# A nanobody against cell division protein ZapE

Target, ZapE from Actinomycetes (possibly a single domain): MPSDCPGAPRPARAPVEPYGDDTLSELAHCADDDATLDDFDALCRHLEAVHLSQHGPLFGGVPSVFLRGLRPVDDQSVALRLAVLAGRLSDRTIPVQVSGVSLDKLCAPELLTGGYRTTYYRATGRLVALARRHP

Starting nanobody, the binder: QVQLQESGGGVVGPGGSLRLACAFSGRTDNIRYIAWFRQTPGEERDFVAAISMRRGRTSYGDFVEGRFTITRDNAKNTVNLQMNFLKPEDTADYYCAATVYYFVLFYDTYWGQGTQVTVSS

Structure prediction before any mutation:
């Protein structure tokens, strides 16, 4: 670990409220070597285009995920793919930390009145539960 | 895409040493770790050693028992496996593999062509 990393992590109980972008980036930098940090916009662009054919590394696991710059998603295709990803994270009990908007506001209100609303609520609930995990 | 080229295999007597090298090239900025695996005919590939590209953390398969050391040479873009006190049981094709990160939970794996290590009794 770099010697100039921030001091001790936040208190044992992780808040539901999102971090600031810079704080999230610092937390990710000092996290486990295998932790991942992604910009939310970049993730959404990948979810539009990329087959989800490979799911994990040959060696080790993913101890935590950091998502920077969350914003409400209003595209149904992206939201459904995020729901699949949320399920995969939940199945593996991988802690998730975010910046930007809170996880309970991940799906735009328009999506929550449509035919897939149960899927979106389930996905959001899964991510919120993963964000409440503490070290 | 990532390209891997193994070298350093050969024939050695029991108790001997070999040093394998894995040269990596191409789009290498997203490689999270490089690992060595080995395989004998008709069997699954066994994990030998891995090194994290970010912080150099190493891990070894149980059968290694301290006999092998994985290191990275930043100047040459290589990862090396120093293999000491070789046993006939270490005879196998040795493969270098790179795990490349794309985004949340999505990785890809690139493999080299392998290099044969033979420990003759």

The site on ZapE includes an acidic loop around Asp33 and Asp34, a loop carrying Pro57, Leu58 and Phe59, and a largely hydrophobic patch around Leu43, Val65, Leu85 and Leu89. The binder's CDR1 and CDR2 meet the first loop, CDR3 covers the patch, and all three join framework residues at the second loop.

Structures and outcomes alike are computed, so every verdict on binding is a prediction from a model rather than a measurement. Numbering is sequential along each chain, without an antibody scheme. Each trial is compared with the parent, the best design so far.

## CDR3 beside the target's Asp38

Trial 1. What does the binder's Tyr102→Phe do?

Result: The modelled interface deteriorates. Tyr102 only grazes the target's Asp38, yet removing its hydroxyl leaves the model unable to place the binder confidently. So faint a contact does not explain the loss.

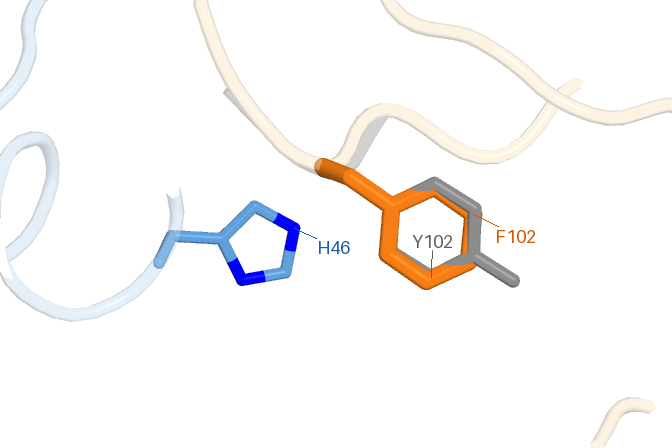
Tyr102→Phe near the target's His46, with the old side chain gray, the new one orange and target residues blue. Only one of the repeated predictions is pictured each time, with dashes for its possible hydrogen bonds; the text counts only contacts that most of the models share.

Trial 2. And next door, Tyr101→Thr?

Result: The modelled interface deteriorates sharply. Tyr101 lies against the target's Thr36 and Asp38 and hydrogen-bonds to Asp38, while the variant has no reliable placement. Threonine also has a hydroxyl, but probably lacks the reach and the broad face of the ring.

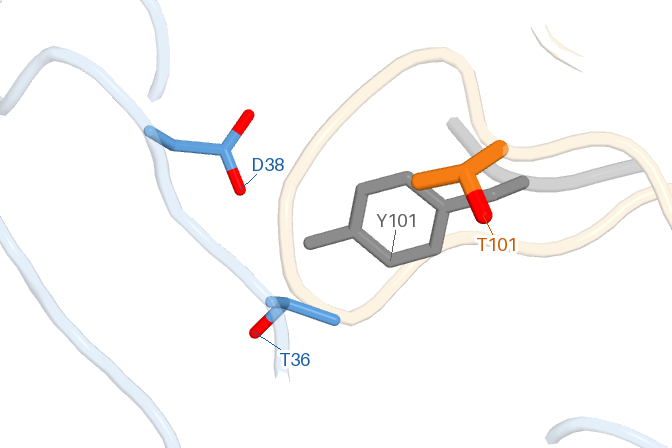
Tyr101→Thr with the target's Thr36 and Asp38.

## Around the target's Pro57 and Phe59

Trial 3. How does Ala50→Tyr fare in the binder's CDR2?

Result: The modelled interface improves, and Tyr50 is carried forward. Both residues touch the target's Phe59, but a ring plausibly covers more of it than a methyl group can. The gain comes even though the binder's Phe47 loses contact with Phe59.

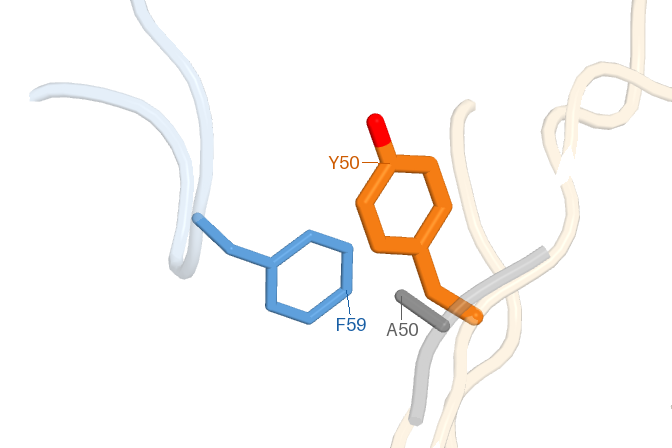
Ala50→Tyr with the target's Phe59.

Trial 4. What follows from Tyr107→Leu in CDR3?

Result: A steep deterioration of the modelled interface. Tyr107 rests on the target's Gly56, Pro57 and Val62, and its backbone hydrogen-bonds to His55. With leucine, no dependable binding position emerges. Flat rings pack well against proline and glycine, so shape probably matters beyond hydrophobicity.

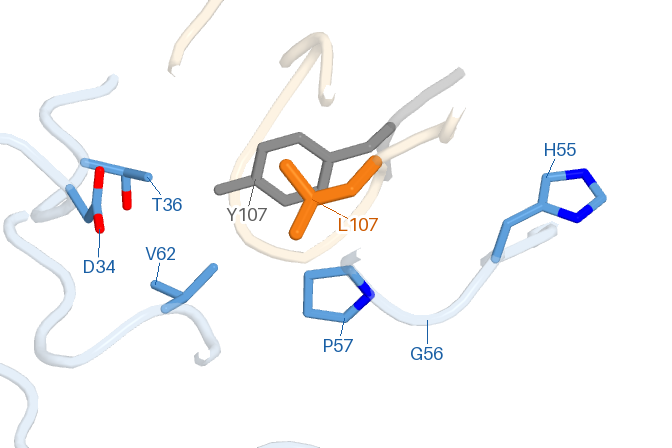
Tyr107→Leu with target residues including His55, Gly56, Pro57 and Val62.

## CDR3's contacts and the binder's CDR2

Trial 5. What about Tyr101→Arg in the binder?

Result: The modelled interface deteriorates, though less than with threonine. Arginine could in principle pair with the target's Asp38, but the model finds no convincing arrangement. Its length may partly make up for the missing ring, yet neither replacement matches tyrosine against the target's Thr36 and Asp38.

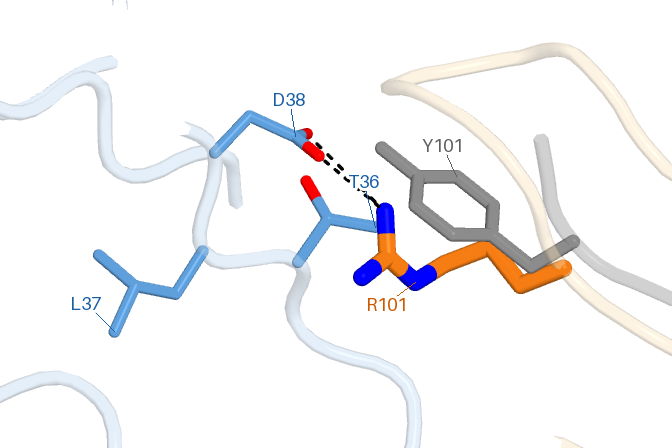
Tyr101→Arg with the target's Thr36, Leu37 and Asp38.

Trial 6. What happens when Gly56→Gln in CDR2 accompanies Thr99→Asn in CDR3?

Result: Together they make the modelled interface deteriorate. The binder's position 56 only skims the target's Asp33, before and after. Thr99 packs against the target's Pro57, whereas Asn99 merely brushes Gly56, Pro57 and Leu58. The binder's Arg32 trades a hydrogen bond to the target's Ala35 backbone for a salt bridge to Asp34. Looser packing may contribute, but neither mutation is tested alone.

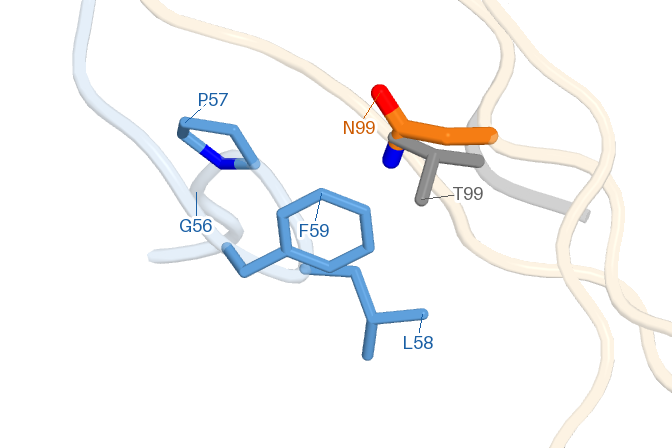
Thr99→Asn with the target's Gly56, Pro57, Leu58 and Phe59.

Trial 7. How does the complex respond to the binder's Phe103→Asp?

Result: The modelled interface deteriorates severely. Phe103 sits against the target's Leu43, His46 and Leu52, and the aspartate variant cannot be positioned with confidence. A short, charged side chain probably covers these leucines poorly and is costly to withdraw from water.

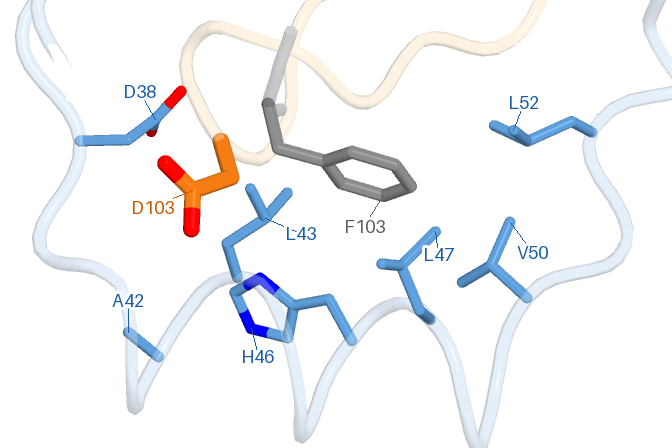
Phe103→Asp with target residues including Leu43, His46 and Leu52.

Trial 8. And Thr99→Glu together with Phe103→Tyr?

Result: The modelled interface improves, and both mutations enter the parent. Glu99 keeps threonine's contact with the target's Pro57, extends to Leu58 and Phe59, and hydrogen-bonds to the backbone of both. Backbone NH groups are natural partners for a carboxylate, which may be why this charge fits. Tyr103 stays on the target's Leu43 and His46, exchanging Leu52 for Val50. The binder's Tyr101 also gains a hydrogen bond to the target's Thr36. The credit belongs to the pair.

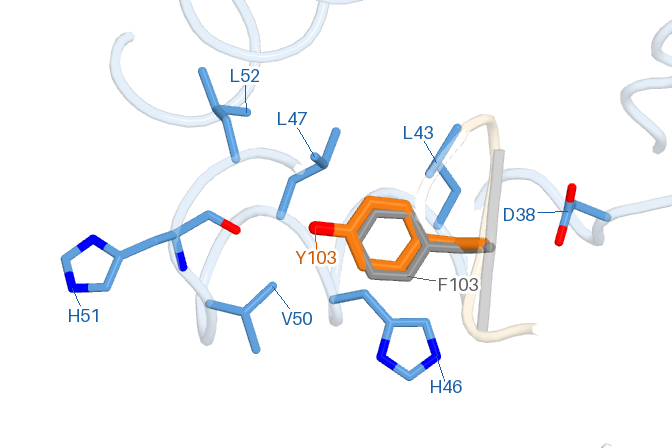
Phe103→Tyr with target residues including Leu43, His46, Val50 and Leu52.

## The hydrophobic patch and the acidic loop

Trial 9. Where does Val104→Arg in CDR3 lead?

Result: To a sharp deterioration of the modelled interface. Val104 nestles among the target's Asp38, Leu43, Val65, Leu85 and Leu89. The arginine variant yields no trustworthy placement. Despite the nearby aspartate, this mostly nonpolar pocket seems ill suited to a long, charged side chain.

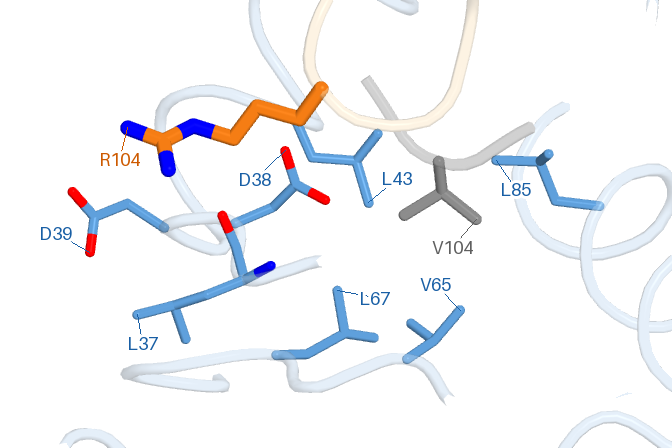
Val104→Arg, overlaid on the parent's pose, with target residues including Asp38, Leu43, Val65 and Leu85.

Trial 10. What comes of the binder's Arg57→Tyr in CDR2?

Result: The modelled interface deteriorates. Arg57 forms salt bridges with the target's Asp33 and Asp34, while tyrosine simply leans on Asp33. The binder's Arg32 also loses its hydrogen bond to the Asp34 backbone. Packing is apparently a poor exchange for charge pairing on this loop.

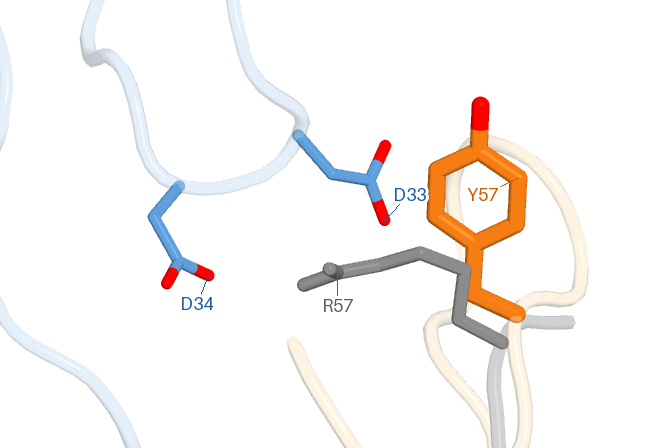
Arg57→Tyr with the target's Asp33 and Asp34.

Trial 11. Back in CDR3, what is the effect of Tyr103→Lys?

Result: Here the modelled interface deteriorates. Lysine keeps the target's Leu43 and His46 and swaps Val50 for Ala42, while the binder's Phe106 picks up the target's His46, Leu47 and Leu52. Lysine's hydrocarbon stem may imitate a ring better than aspartate does, but both results suggest that an uncharged aromatic suits position 103.

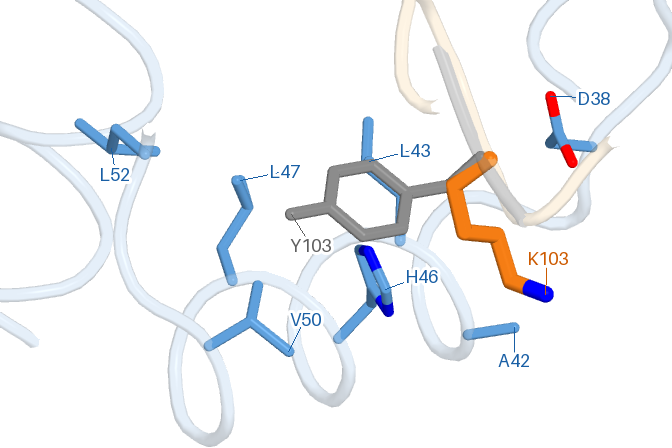
Tyr103→Lys with target residues including Ala42, Leu43, His46 and Val50.

Trial 12. Does swapping isomers, Leu105→Ile, make a difference?

Result: Yes, the modelled interface deteriorates. Both side chains touch the target's Val62, Leu85, Arg88 and Leu89, so the visible changes lie elsewhere. The binder's Glu99 loses its hold on the target's Phe59 and Tyr101 its hydrogen bond to Thr36, although positions 103 and 104 gain contacts. Isoleucine branches closer to the backbone, which may nudge CDR3 out of position.

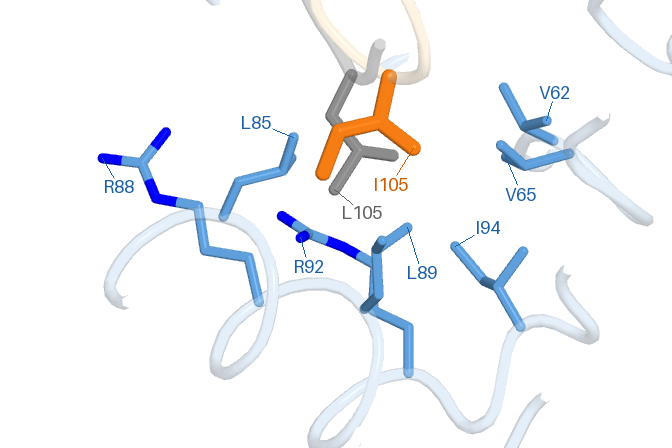
Leu105→Ile with target residues including Val62, Leu85, Arg88 and Leu89.

Trial 13. What of the binder's neighbouring Phe106→Ser?

Result: The modelled interface improves, and Ser106 joins the parent. Phe106 lies on the target's polar Ser53 and Gln54, while serine hardly reaches Gln54 and His55. The backbone of the binder's Leu105 gains a hydrogen bond to the target's Arg88, although Glu99 and Tyr103 each shed some packing. Perhaps removing a bulky ring from polar surroundings lets the loop settle.

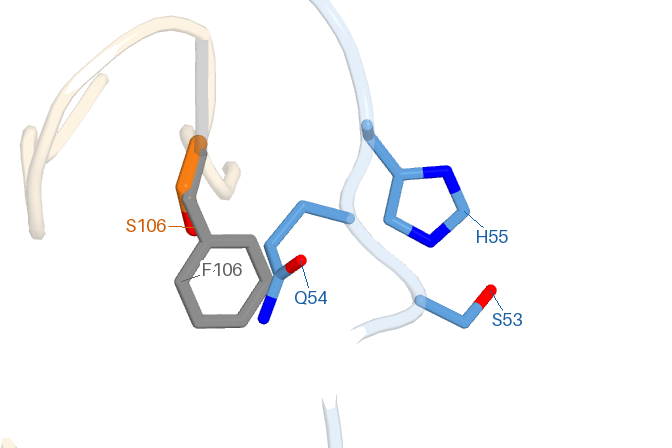
Phe106→Ser with the target's Ser53, Gln54 and His55.

## CDR1 and CDR3

Trial 14. How do the binder's Arg32→Gln in CDR1 and Tyr102→Gln in CDR3 fare together?

Result: The modelled interface deteriorates markedly. Arg32 hydrogen-bonds to the backbone of the target's Asp33, Asp34 and Ala35, whereas Gln32 just grazes Asp33. Position 102 stays at the fringe of the target's Asp38 and His46. The binder's Glu99 and Leu105 also lose hydrogen bonds to the target's Phe59 and Arg88, respectively. Arg32 is the likelier cause, though this pair alone cannot establish that.

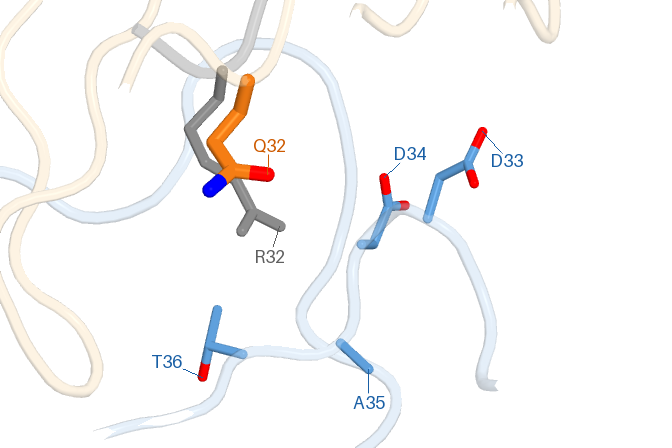
Arg32→Gln with the target's Asp33, Asp34, Ala35 and Thr36.

Trial 15. What does the model make of the binder's Leu105→Glu?

Result: The modelled interface deteriorates steeply. Glutamate forms salt bridges with the target's Arg88 and Arg92 and backbone hydrogen bonds with Ser53, but gives up leucine's packing on Val62 and Leu89. The binder's Arg32 and Arg54 each lose a hydrogen bond too. Surface salt bridges compete with water and evidently fail to compensate. Taken with isoleucine, this suggests that both leucine's shape and its nonpolar character matter.

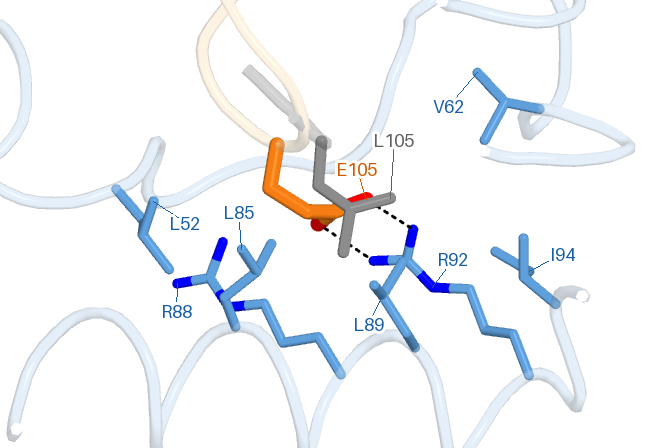
Leu105→Glu with target residues including Val62, Arg88, Leu89 and Arg92.

Trial 16. What about the binder's Tyr33→Trp in CDR1, combined with Arg57→Asn in CDR2?

Result: A large deterioration of the modelled interface. Tryptophan keeps the target's Phe59 and adds Leu58, but loses tyrosine's hydrogen bond to Asp34. The binder's Arg57 scarcely touches the acidic loop in this parent, and Asn57 gains a hydrogen bond to the target's Asp33. Elsewhere, the binder's Arg54, Glu99 and Leu105 each lose a contact. The larger ring or the missing charge could be responsible, and the trial cannot separate them.

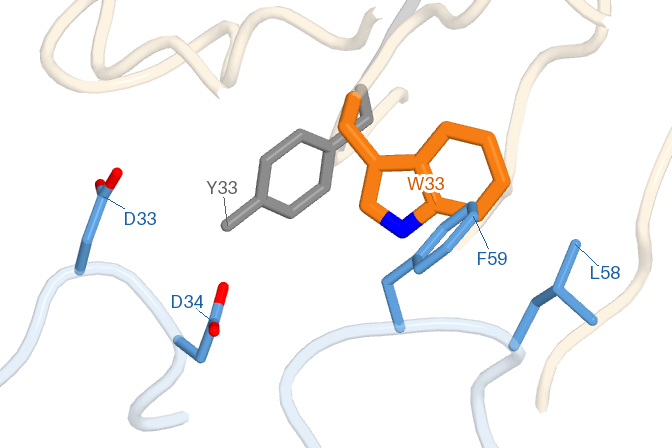
Tyr33→Trp with the target's Asp33, Asp34, Leu58 and Phe59.

Trial 17. What does the binder's Tyr102→Gln do by itself?

Result: The modelled interface is essentially unchanged, and the parent stays. Glutamine, like tyrosine, only brushes the target's Asp38 and His46. The binder's Leu105 loses its hydrogen bond to the target's Arg88 at little apparent cost. This points to Arg32→Gln as the main source of damage in trial 14. Since phenylalanine fares worse at 102, albeit in an earlier parent, polarity may matter more there than a ring.

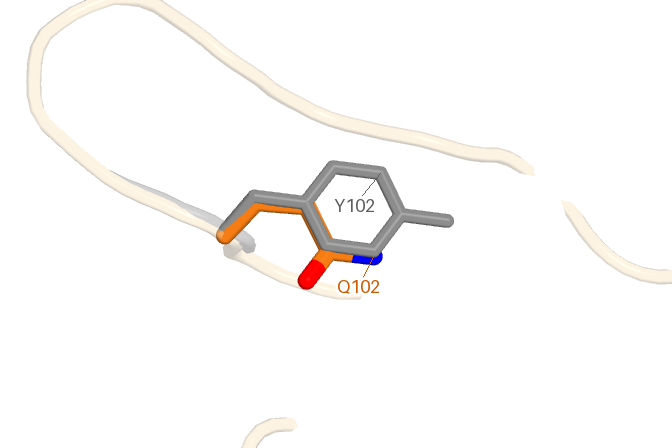
Tyr102→Gln, with no target residue close enough to be drawn.

## The whole interface

The best design comes from trial 13 and carries Ala50→Tyr, Thr99→Glu, Phe103→Tyr and Phe106→Ser. Its modelled interface improves greatly on the start, although the prediction is only moderately confident.

Final nanobody: QVQLQESGGGVVGPGGSLRLACAFSGRTDNIRYIAWFRQTPGEERDFVAYISMRRGRTSYGDFVEGRFTITRDNAKNTVNLQMNFLKPEDTADYYCAAEVYYYVLSYDTYWGQGTQVTVSS

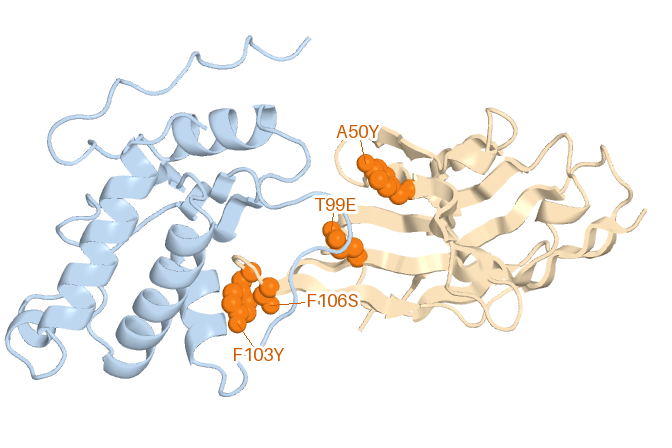
The whole final complex, with the target pale blue, the binder pale orange and side chains that differ from the start as orange spheres.

What, then, does ZapE want from a binder? On its hydrophobic patch, the predictions favor compact Val104, leucine specifically at 105 and an aromatic ring at 103. On either side, they favor Tyr101 against the target's Thr36 and Asp38, and Tyr107 over its Gly56 and Pro57.

Around the target's Leu58 and Phe59, they favor Tyr50 and, as tested alongside Tyr103, a Glu99 that reaches the backbone. At the acidic loop they favor hydrogen-bond donors and positive charge, notably the binder's Arg32 and Arg57. Its Arg54 and Arg55 also grip this loop, but are never mutated. At the margins, small polar Ser106 is preferred to phenylalanine, and position 102 accepts tyrosine or glutamine.

The predictions argue against placing charge at binder positions 103 to 105, even beside an opposite charge on the target, and against giving up the rings at 101 and 107.